Q: What surface does the binder cover here? The target is thioredoxin from Aliicoccus persicus.

Target sequence: MRNELSTTEVSSIIQSKSRVIIFGFAPICMTCEISHRMLKIVQETLKFKFYSIDLNYHQEWVQQEQLMSVPVLLLIEDGKIIDRIYAFRDVSYLFEKLENFTVDEQN

Starting minibinder, 83 residues: MPKLKKSESKEERRRKKRKWIRGPVAEFLKKLDPLDRERREVERKGGDSPESRKQVDKIFERMSKLAKKYGVPYQPYRDGFKQ

Co-folded model of the target and the binder:
């Protein structure tokens, strides 16, 4: 059984750094699998950390933050979601979005 | 994945990464798509049976060889969204 993150752990992650990246998924989700594959490749190229959260266990947060579907990539800055990416499109698009968000981590 | 030199500027390293993403990685993902469809069809028809698992393992081997051919750090897996 995979460990699911608690509400407290998710809150801690959101507050842990000035910039946080969260991949929101659900089990048995083909588009989540495809998107995660692209994300992992981009991660290896840009060397950033992200967290994977099964949104089925966070329905209150999902509603509060108006998370509309899975997969979603959440770009979080200073504890606030500043971008919600639902259409991962292709690896080039994803690289461009994350390159700008992670540039300071590469310094 | 491109080899990056310590003497290269940050812009040069980013340019190499971008070129690799737009070329080999993009091409790898195009060629991976039919293998992934084949895997999903095997799983749809056979579920988690021993025969289905054996067929999927062979498809995973083909995916891994393709990744090595293109120099892409990809490993097929059955479950989980590892971070």
């Amino acid at each position: 059984m995979r460990n699911e993150l608690s509400t407290t752990e998710v809150s801690s992650i959101i507050q842990s750094k000035s910039r946080v990246i969260i991949f929101g998924f659900a089990p048995i989700c083909m588009t989540c699998e495809i998107s995660h594959r692209m994300l992992k490749i981009v991660q290896e190229t840009l060397k950033f950390k992200f967290y994977s959260i099964d949104l089925n266990y966070h329905q209150e947060w999902v509603q509060q933050e108006q998370l509309m579907s899975v997969p979603v990539l959440l770009l979080i800055e200073d504890g606030k979601i500043i971008d919600r990416i639902y259409a991962f499109r292709d690896v080039s698009y994803l690289f461009e979005k994350l390159e700008n968000f992670t540039v300071d981590e590469q310094n | 994945m491109p080899k990056l030199k310590k003497s290269e500027s940050k812009e040069e390293r980013r340019r190499k990464k971008r070129k690799w993403i737009r070329g080999p990685v993009a091409e790898f993902l195009k060629k991976l798509d039919p293998l992934d469809r084949e895997r999903r069809e095997v799983e749809r028809k056979g579920g988690d049976s021993p025969e289905s698992r054996k067929q999927v393992d062979k498809i995973f081997e083909r995916m891994s060889k393709l990744a090595k051919k293109y120099g892409v750090p990809y490993q097929p897996y059955r479950d989980g969204f590892k971070q």

A: Mostly a helical face. The binder's first helix lies across hydrophobic target residues I41, V91 and F95, with E33, R37, E96 and E99 supplying charges around them. Its C-terminal loop reaches the target's strands near F23, F25 and Y51. All structures and binding effects discussed here come from computation, not experiment.

Q: What does K10L/I21A/R22K/D79L do to the starting binder?

A: It is computed to be strongly unfavorable, and no reliable pose emerges. Originally, binder K10 hydrogen-bonds to target N107, I21 rests against target V91, S92 and F95, and R22 forms a salt bridge with target E96. D79 has no lasting partner. Alanine may leave a gap in the packing, but no replacement can be singled out.

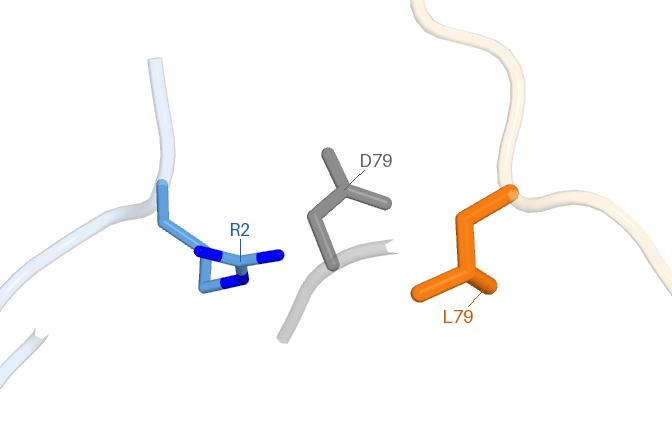
D79L is overlaid on the earlier pose near target R2, with the old side chain gray, the new one orange and the target blue. Throughout, dashed lines are the polar contacts of just the one model drawn; a bond that most other predictions lack is treated as absent in the text.

Q: What about R18M/I21T/F81W/Q83L?

A: This too is computed to be highly unfavorable, leaving the binder's placement uncertain. Besides I21, it alters binder R18, which meets target F95 and E99, and loop residues F81 and Q83, which sit by target F25 and Y51, respectively. Both the helix and the loop contacts are at stake, so the cause is unresolved.

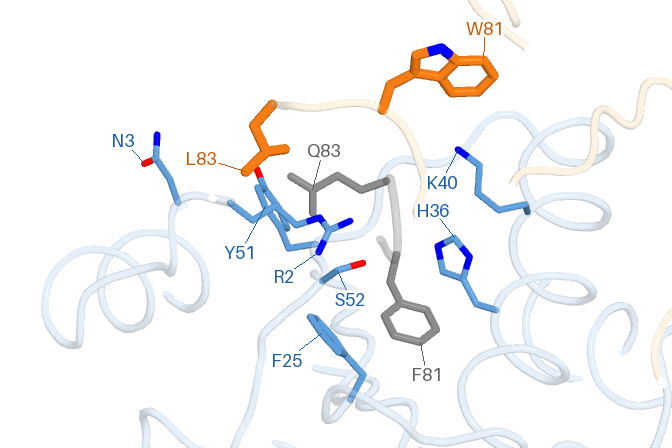
F81W and Q83L are overlaid on the earlier pose near target F25, H36, K40, Y51 and S52.

Q: And R22W alone?

A: The replacement is computed to be very unfavorable, with no dependable model of the complex. Tryptophan cannot reproduce the arginine's salt bridge to target E96, and its bulk may also fit poorly.

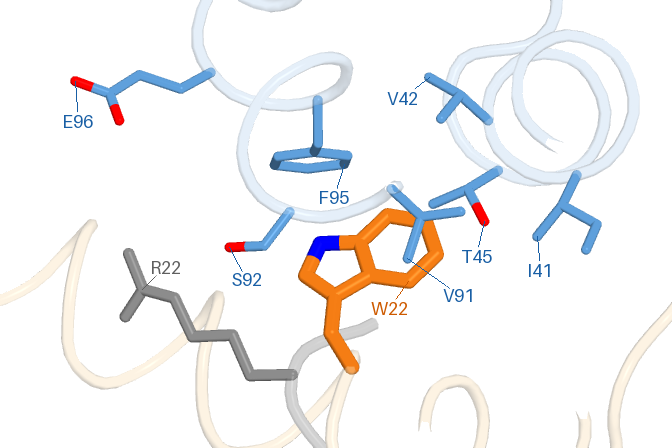
R22W is shown with target V91, S92, F95 and E96.

Q: How does R18Y fare?

A: It is computed to be strongly unfavorable, and the binder finds no convincing position. The arginine lies against target F95 while pairing with E99. A rigid, uncharged ring probably suits that mixed surface less well than a flexible polar chain.

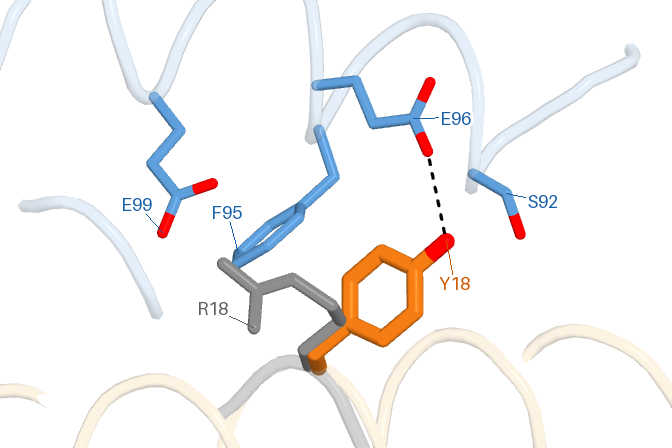
R18Y is shown with target S92, F95, E96 and E99.

Q: And R18E, at the same position?

A: Reversing the charge is computed to be highly unfavorable, again without a trustworthy pose. Glutamate would face target E99, with E96 nearby, so repulsion is a plausible cause.

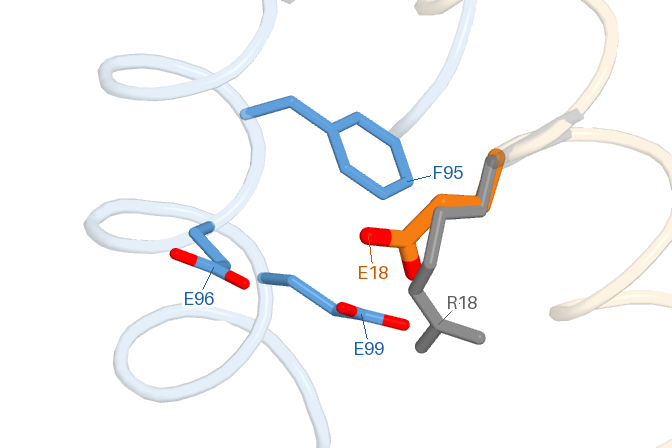
R18E is overlaid on the earlier pose beside target F95, E96 and E99.

Q: What happens with R14V?

A: This variant is computed to be very unfavorable, and its docking is unresolved. Binder R14 only grazes target E99 and V103, which hardly explains so large an effect. Losing positive charge near an acidic patch may matter, as may valine's weak preference for helices.

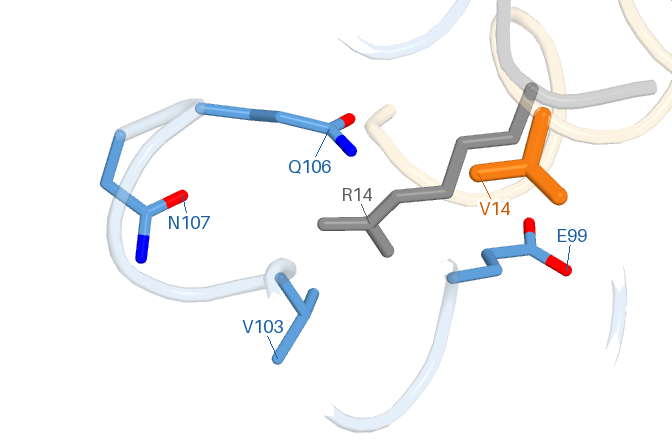
R14V is overlaid on the earlier pose near target E99, V103, Q106 and N107.

Q: What comes of V72E?

A: It is computed to be unfavorable. The valine, in the binder's loop, covers target I41. With glutamate, the binder adopts another pose, where this residue makes a backbone hydrogen bond to target K47. A charge seems ill suited to covering isoleucine.

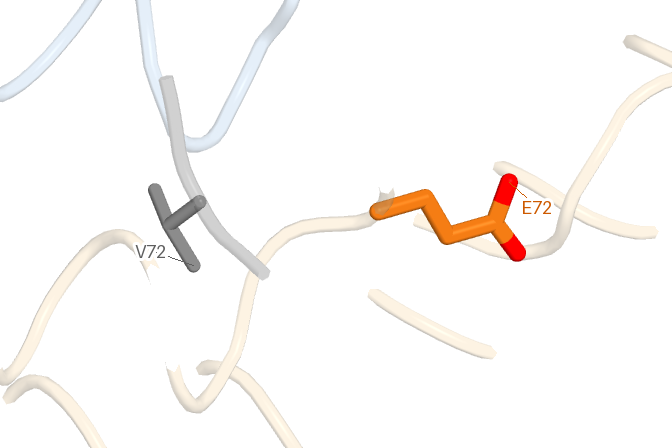
V72E is shown with the old binder overlaid on the new pose and no target residue close enough to draw.

Q: What about R37K in the binder's helix?

A: That is computed to be favorable, and the variant becomes the working design. Neither the arginine nor the lysine keeps a hold on the target, so contacts do not explain the gain.

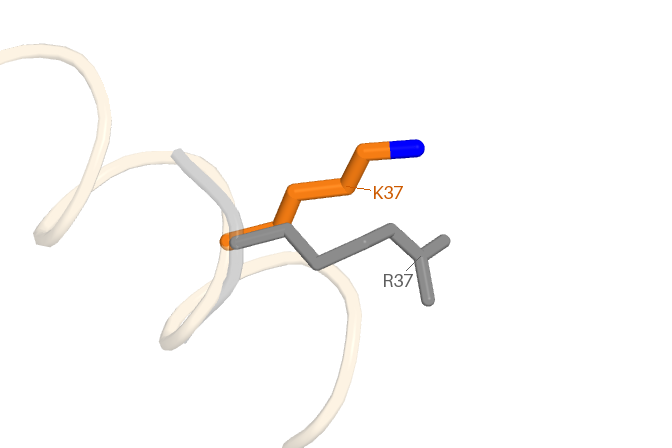
Binder R37K is shown with no target residue close enough to draw.

Q: How does E8L/K17L/P24L/R40K compare with that working design?

A: The combination is computed to be strongly unfavorable and yields no credible pose. Binder E8 and P24 have no regular partners. K17, however, lies against target T45 and F95 and hydrogen-bonds to the T45 backbone, while R40 meets target M30. Leucine's side chain cannot make that hydrogen bond, but its share of the loss is unknown.

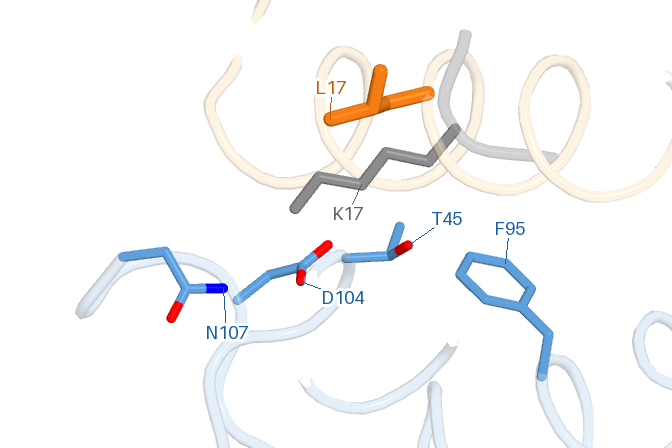
K17L is overlaid on the earlier pose near target T45, F95, D104 and N107.

Q: What does F81N do?

A: It is computed to be highly unfavorable. The phenylalanine nestles among target F23, F25, C32, E33 and H36, whereas asparagine keeps none of these contacts. Binder M1 gains contact with target T45, but binder D79 comes near the like charge of target E33. A small polar side chain apparently cannot hold this partly aromatic pocket.

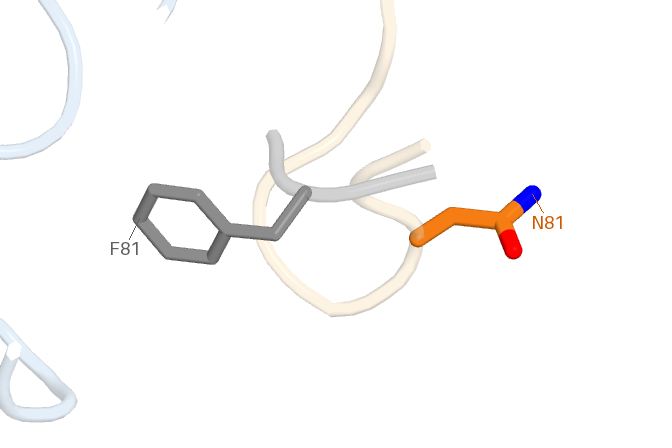
F81N is shown with the old binder overlaid on the new pose and no target residue close enough to draw.

Q: And F81M?

A: Methionine is computed to be unfavorable too, though less so than asparagine. It touches the same target residues as phenylalanine, and a close approach of like charges, binder R39 and target R37, disappears. The pocket seems to accept a hydrophobic chain but prefer a flat ring.

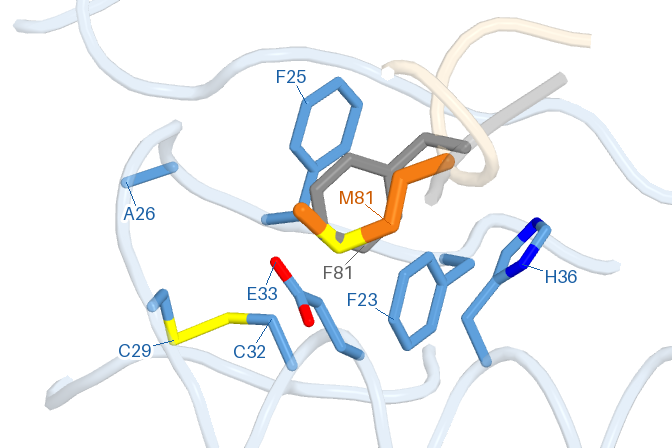
F81M is shown among target F23, F25, C32, E33 and H36.

Q: What about its neighbor, G80A?

A: This replacement is computed to be unfavorable. Neither residue engages the target consistently. Glycine's backbone freedom may help the loop position F81, although the contacts offer no evidence for that.

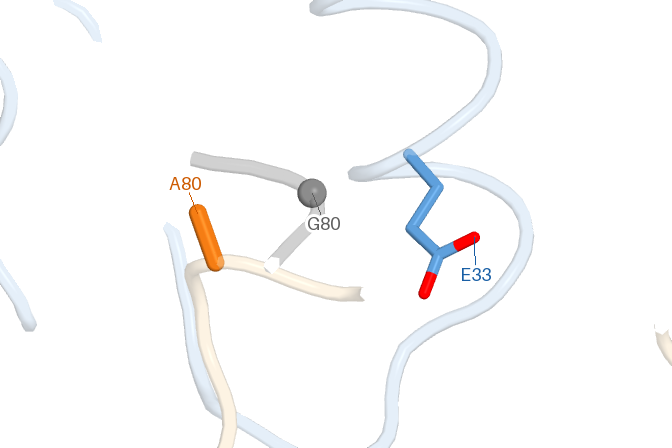
G80A is shown near target E33.

Q: What is the effect of R18I/V25Y/F28Y/D36Y?

A: Together they are computed to be very unfavorable, with no clear binding arrangement. Binder V25 fits against target I41 and V91, F28 brushes I41, and D36 forms a salt bridge with target R37. The variant removes the charges of D36 and R18 and may crowd the site at position 25; these effects cannot be separated.

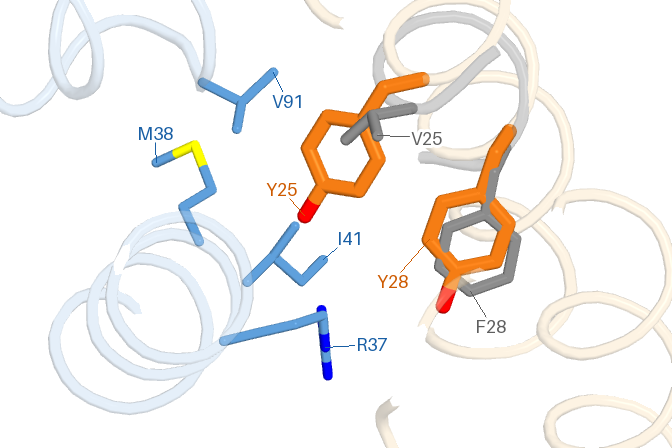
V25Y and F28Y are overlaid on the earlier pose near target R37, M38, I41 and V91.

Q: And V25T/A26V/L32Y/D79L?

A: This set is computed to be strongly unfavorable, and the complex cannot be modelled reliably. Threonine brings a hydroxyl to V25's hydrophobic site, and tyrosine enlarges binder L32, which leans on target R37. Binder A26 and D79 only skim target V91 and M1, respectively. Any of the replacements could contribute.

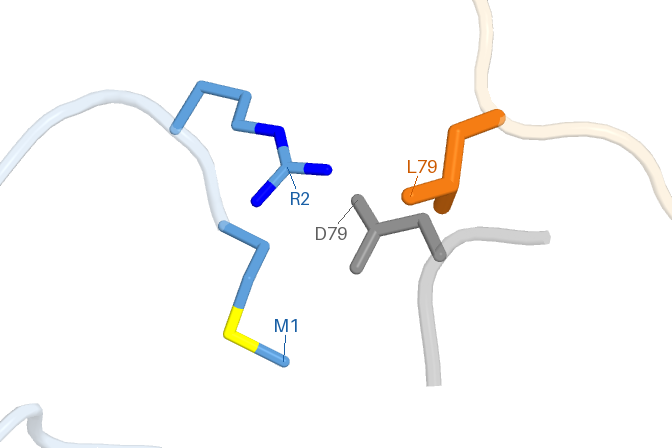
D79L is overlaid on the earlier pose near target M1 and R2.

Q: How does L32H do by itself?

A: It is computed to be highly unfavorable. Histidine loses leucine's contact with target R37. Binder L29 also leaves that arginine, and V72 leaves target I41. Leucine probably suits the nonpolar stretch of the arginine side chain and helps keep the surrounding contacts in place.

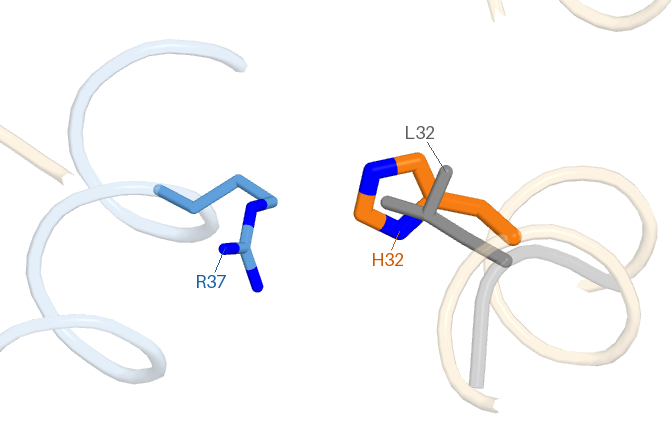
L32H is shown beside target R37.

Q: What about R40F?

A: Phenylalanine here is computed to be favorable, and it joins R37K in the working design. The arginine touches target M30, while the ring reaches both M30 and I34, a hydrophobic patch that likely suits it better. Binder W20 loses contact with target T45, and binder R39 no longer crowds the positive charge of target R37.

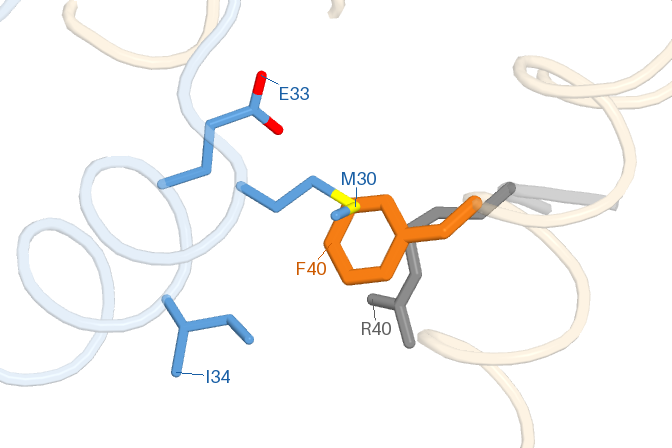
R40F is shown with target M30, E33 and I34.

Q: From there, what does K17L/W20Y/F40K/Y74E do?

A: It is computed to be very unfavorable. Binder L17 keeps target F95 but loses lysine's contacts with T45 and its salt bridge to D104. Y20 still meets target I41, K40 gives up the M30 and I34 patch, and E74 has only slight contact with target R37, to which tyrosine hydrogen-bonds. The binder moves, breaking the salt bridges from its R22 to target E96 and its R39 to target E33. Losing F40 plausibly contributes, but that is not isolated.

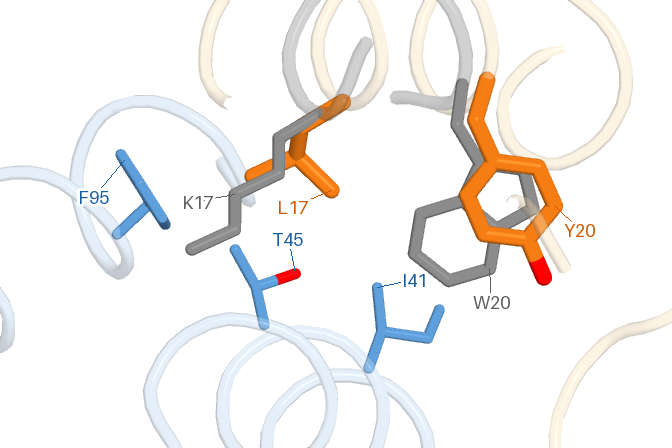
K17L and W20Y are shown near target I41, T45 and F95, with the old binder overlaid on the new pose.

Q: And L29F?

A: The replacement is computed to be unfavorable. Leucine contacts target R37 and V91, while phenylalanine meets I34, M38 and I41, and the binder slides. Binder L32 and D36 reach target I34, and Q75 gains a backbone hydrogen bond to target R37. But binder R22 loses target E96, V25 loses I41, and L32 loses R37. The larger ring seems to make its contacts at its neighbors' expense.

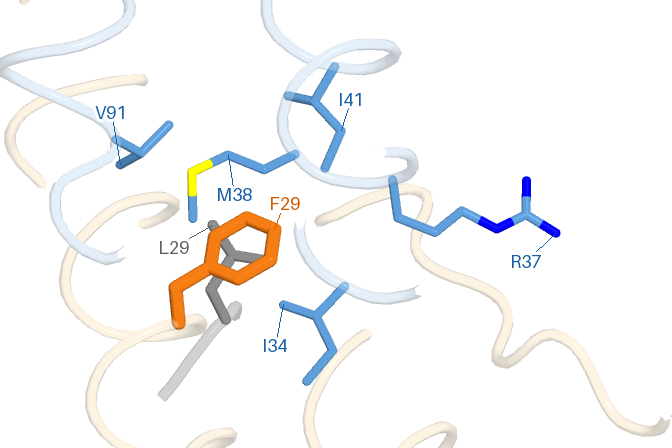
L29F is shown with target I34, R37, M38, I41 and V91.

Q: What about K17T/R18Q/K37I/Y74D?

A: This variant is computed to be favorable and becomes the working design. Binder T17 stays against target T45 and F95 without lysine's hydrogen bond or salt bridge. Q18 keeps F95 and trades the E99 salt bridge for hydrogen bonds to target S92 and E96, so a positive charge there appears dispensable in this setting. Binder I37, like the lysine, makes no lasting contact, and D74 lets go of target R37. Elsewhere, binder R14 gains target F95, W20 regains T45, and L29 exchanges V91 for I41. No single replacement can take the credit.

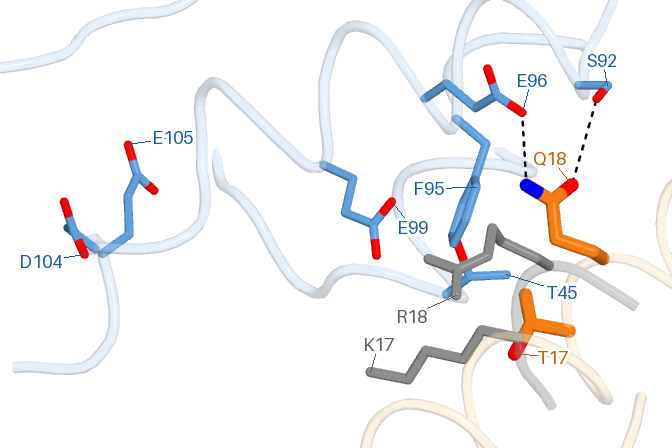
K17T and R18Q are shown with target T45, S92, F95, E96, E99 and D104.

Q: Which design is best overall?

A: That working design, which carries K17T/R18Q/R37I/R40F/Y74D relative to the start. It is computed to be far more favorable than the starting binder, with a confidently predicted interface.

Final sequence: MPKLKKSESKEERRRKTQKWIRGPVAEFLKKLDPLDIERFEVERKGGDSPESRKQVDKIFERMSKLAKKYGVPDQPYRDGFKQ

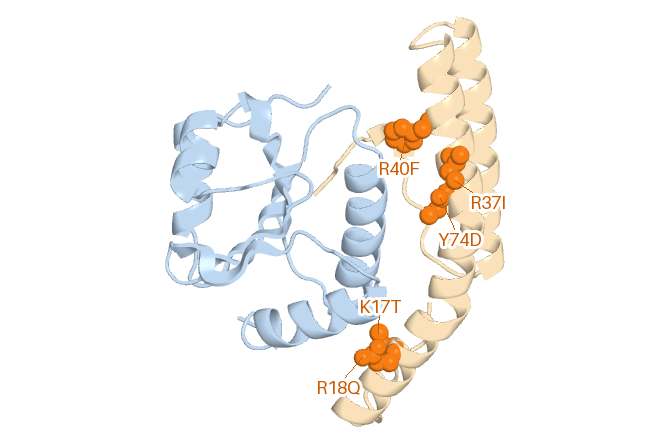
The whole final complex is shown with the target pale blue, the binder pale orange and side chains that differ from the start as orange spheres.

Q: What does this target want from a binder?

A: The predictions favor aliphatic side chains at binder positions 21, 25, 29, 32 and 72, covering target R37, I41, V91 and F95, though 21 and 25 are varied only in combinations. They favor phenylalanine at 81, in the pocket by target F23 and F25, with glycine before it, and phenylalanine at 40 against target M30.

Around that core, they favor binder R14 and R22 facing target E99 and E96, and a flexible hydrogen-bond donor such as arginine or glutamine at 18. The best model also pairs binder D36 with target R37 and binder R39 with target E33.

They disfavor glutamate or tyrosine at binder position 18, valine at 14, tryptophan at 22, a bulky ring at 29, and polar replacements such as histidine at 32, glutamate at 72 or asparagine at 81.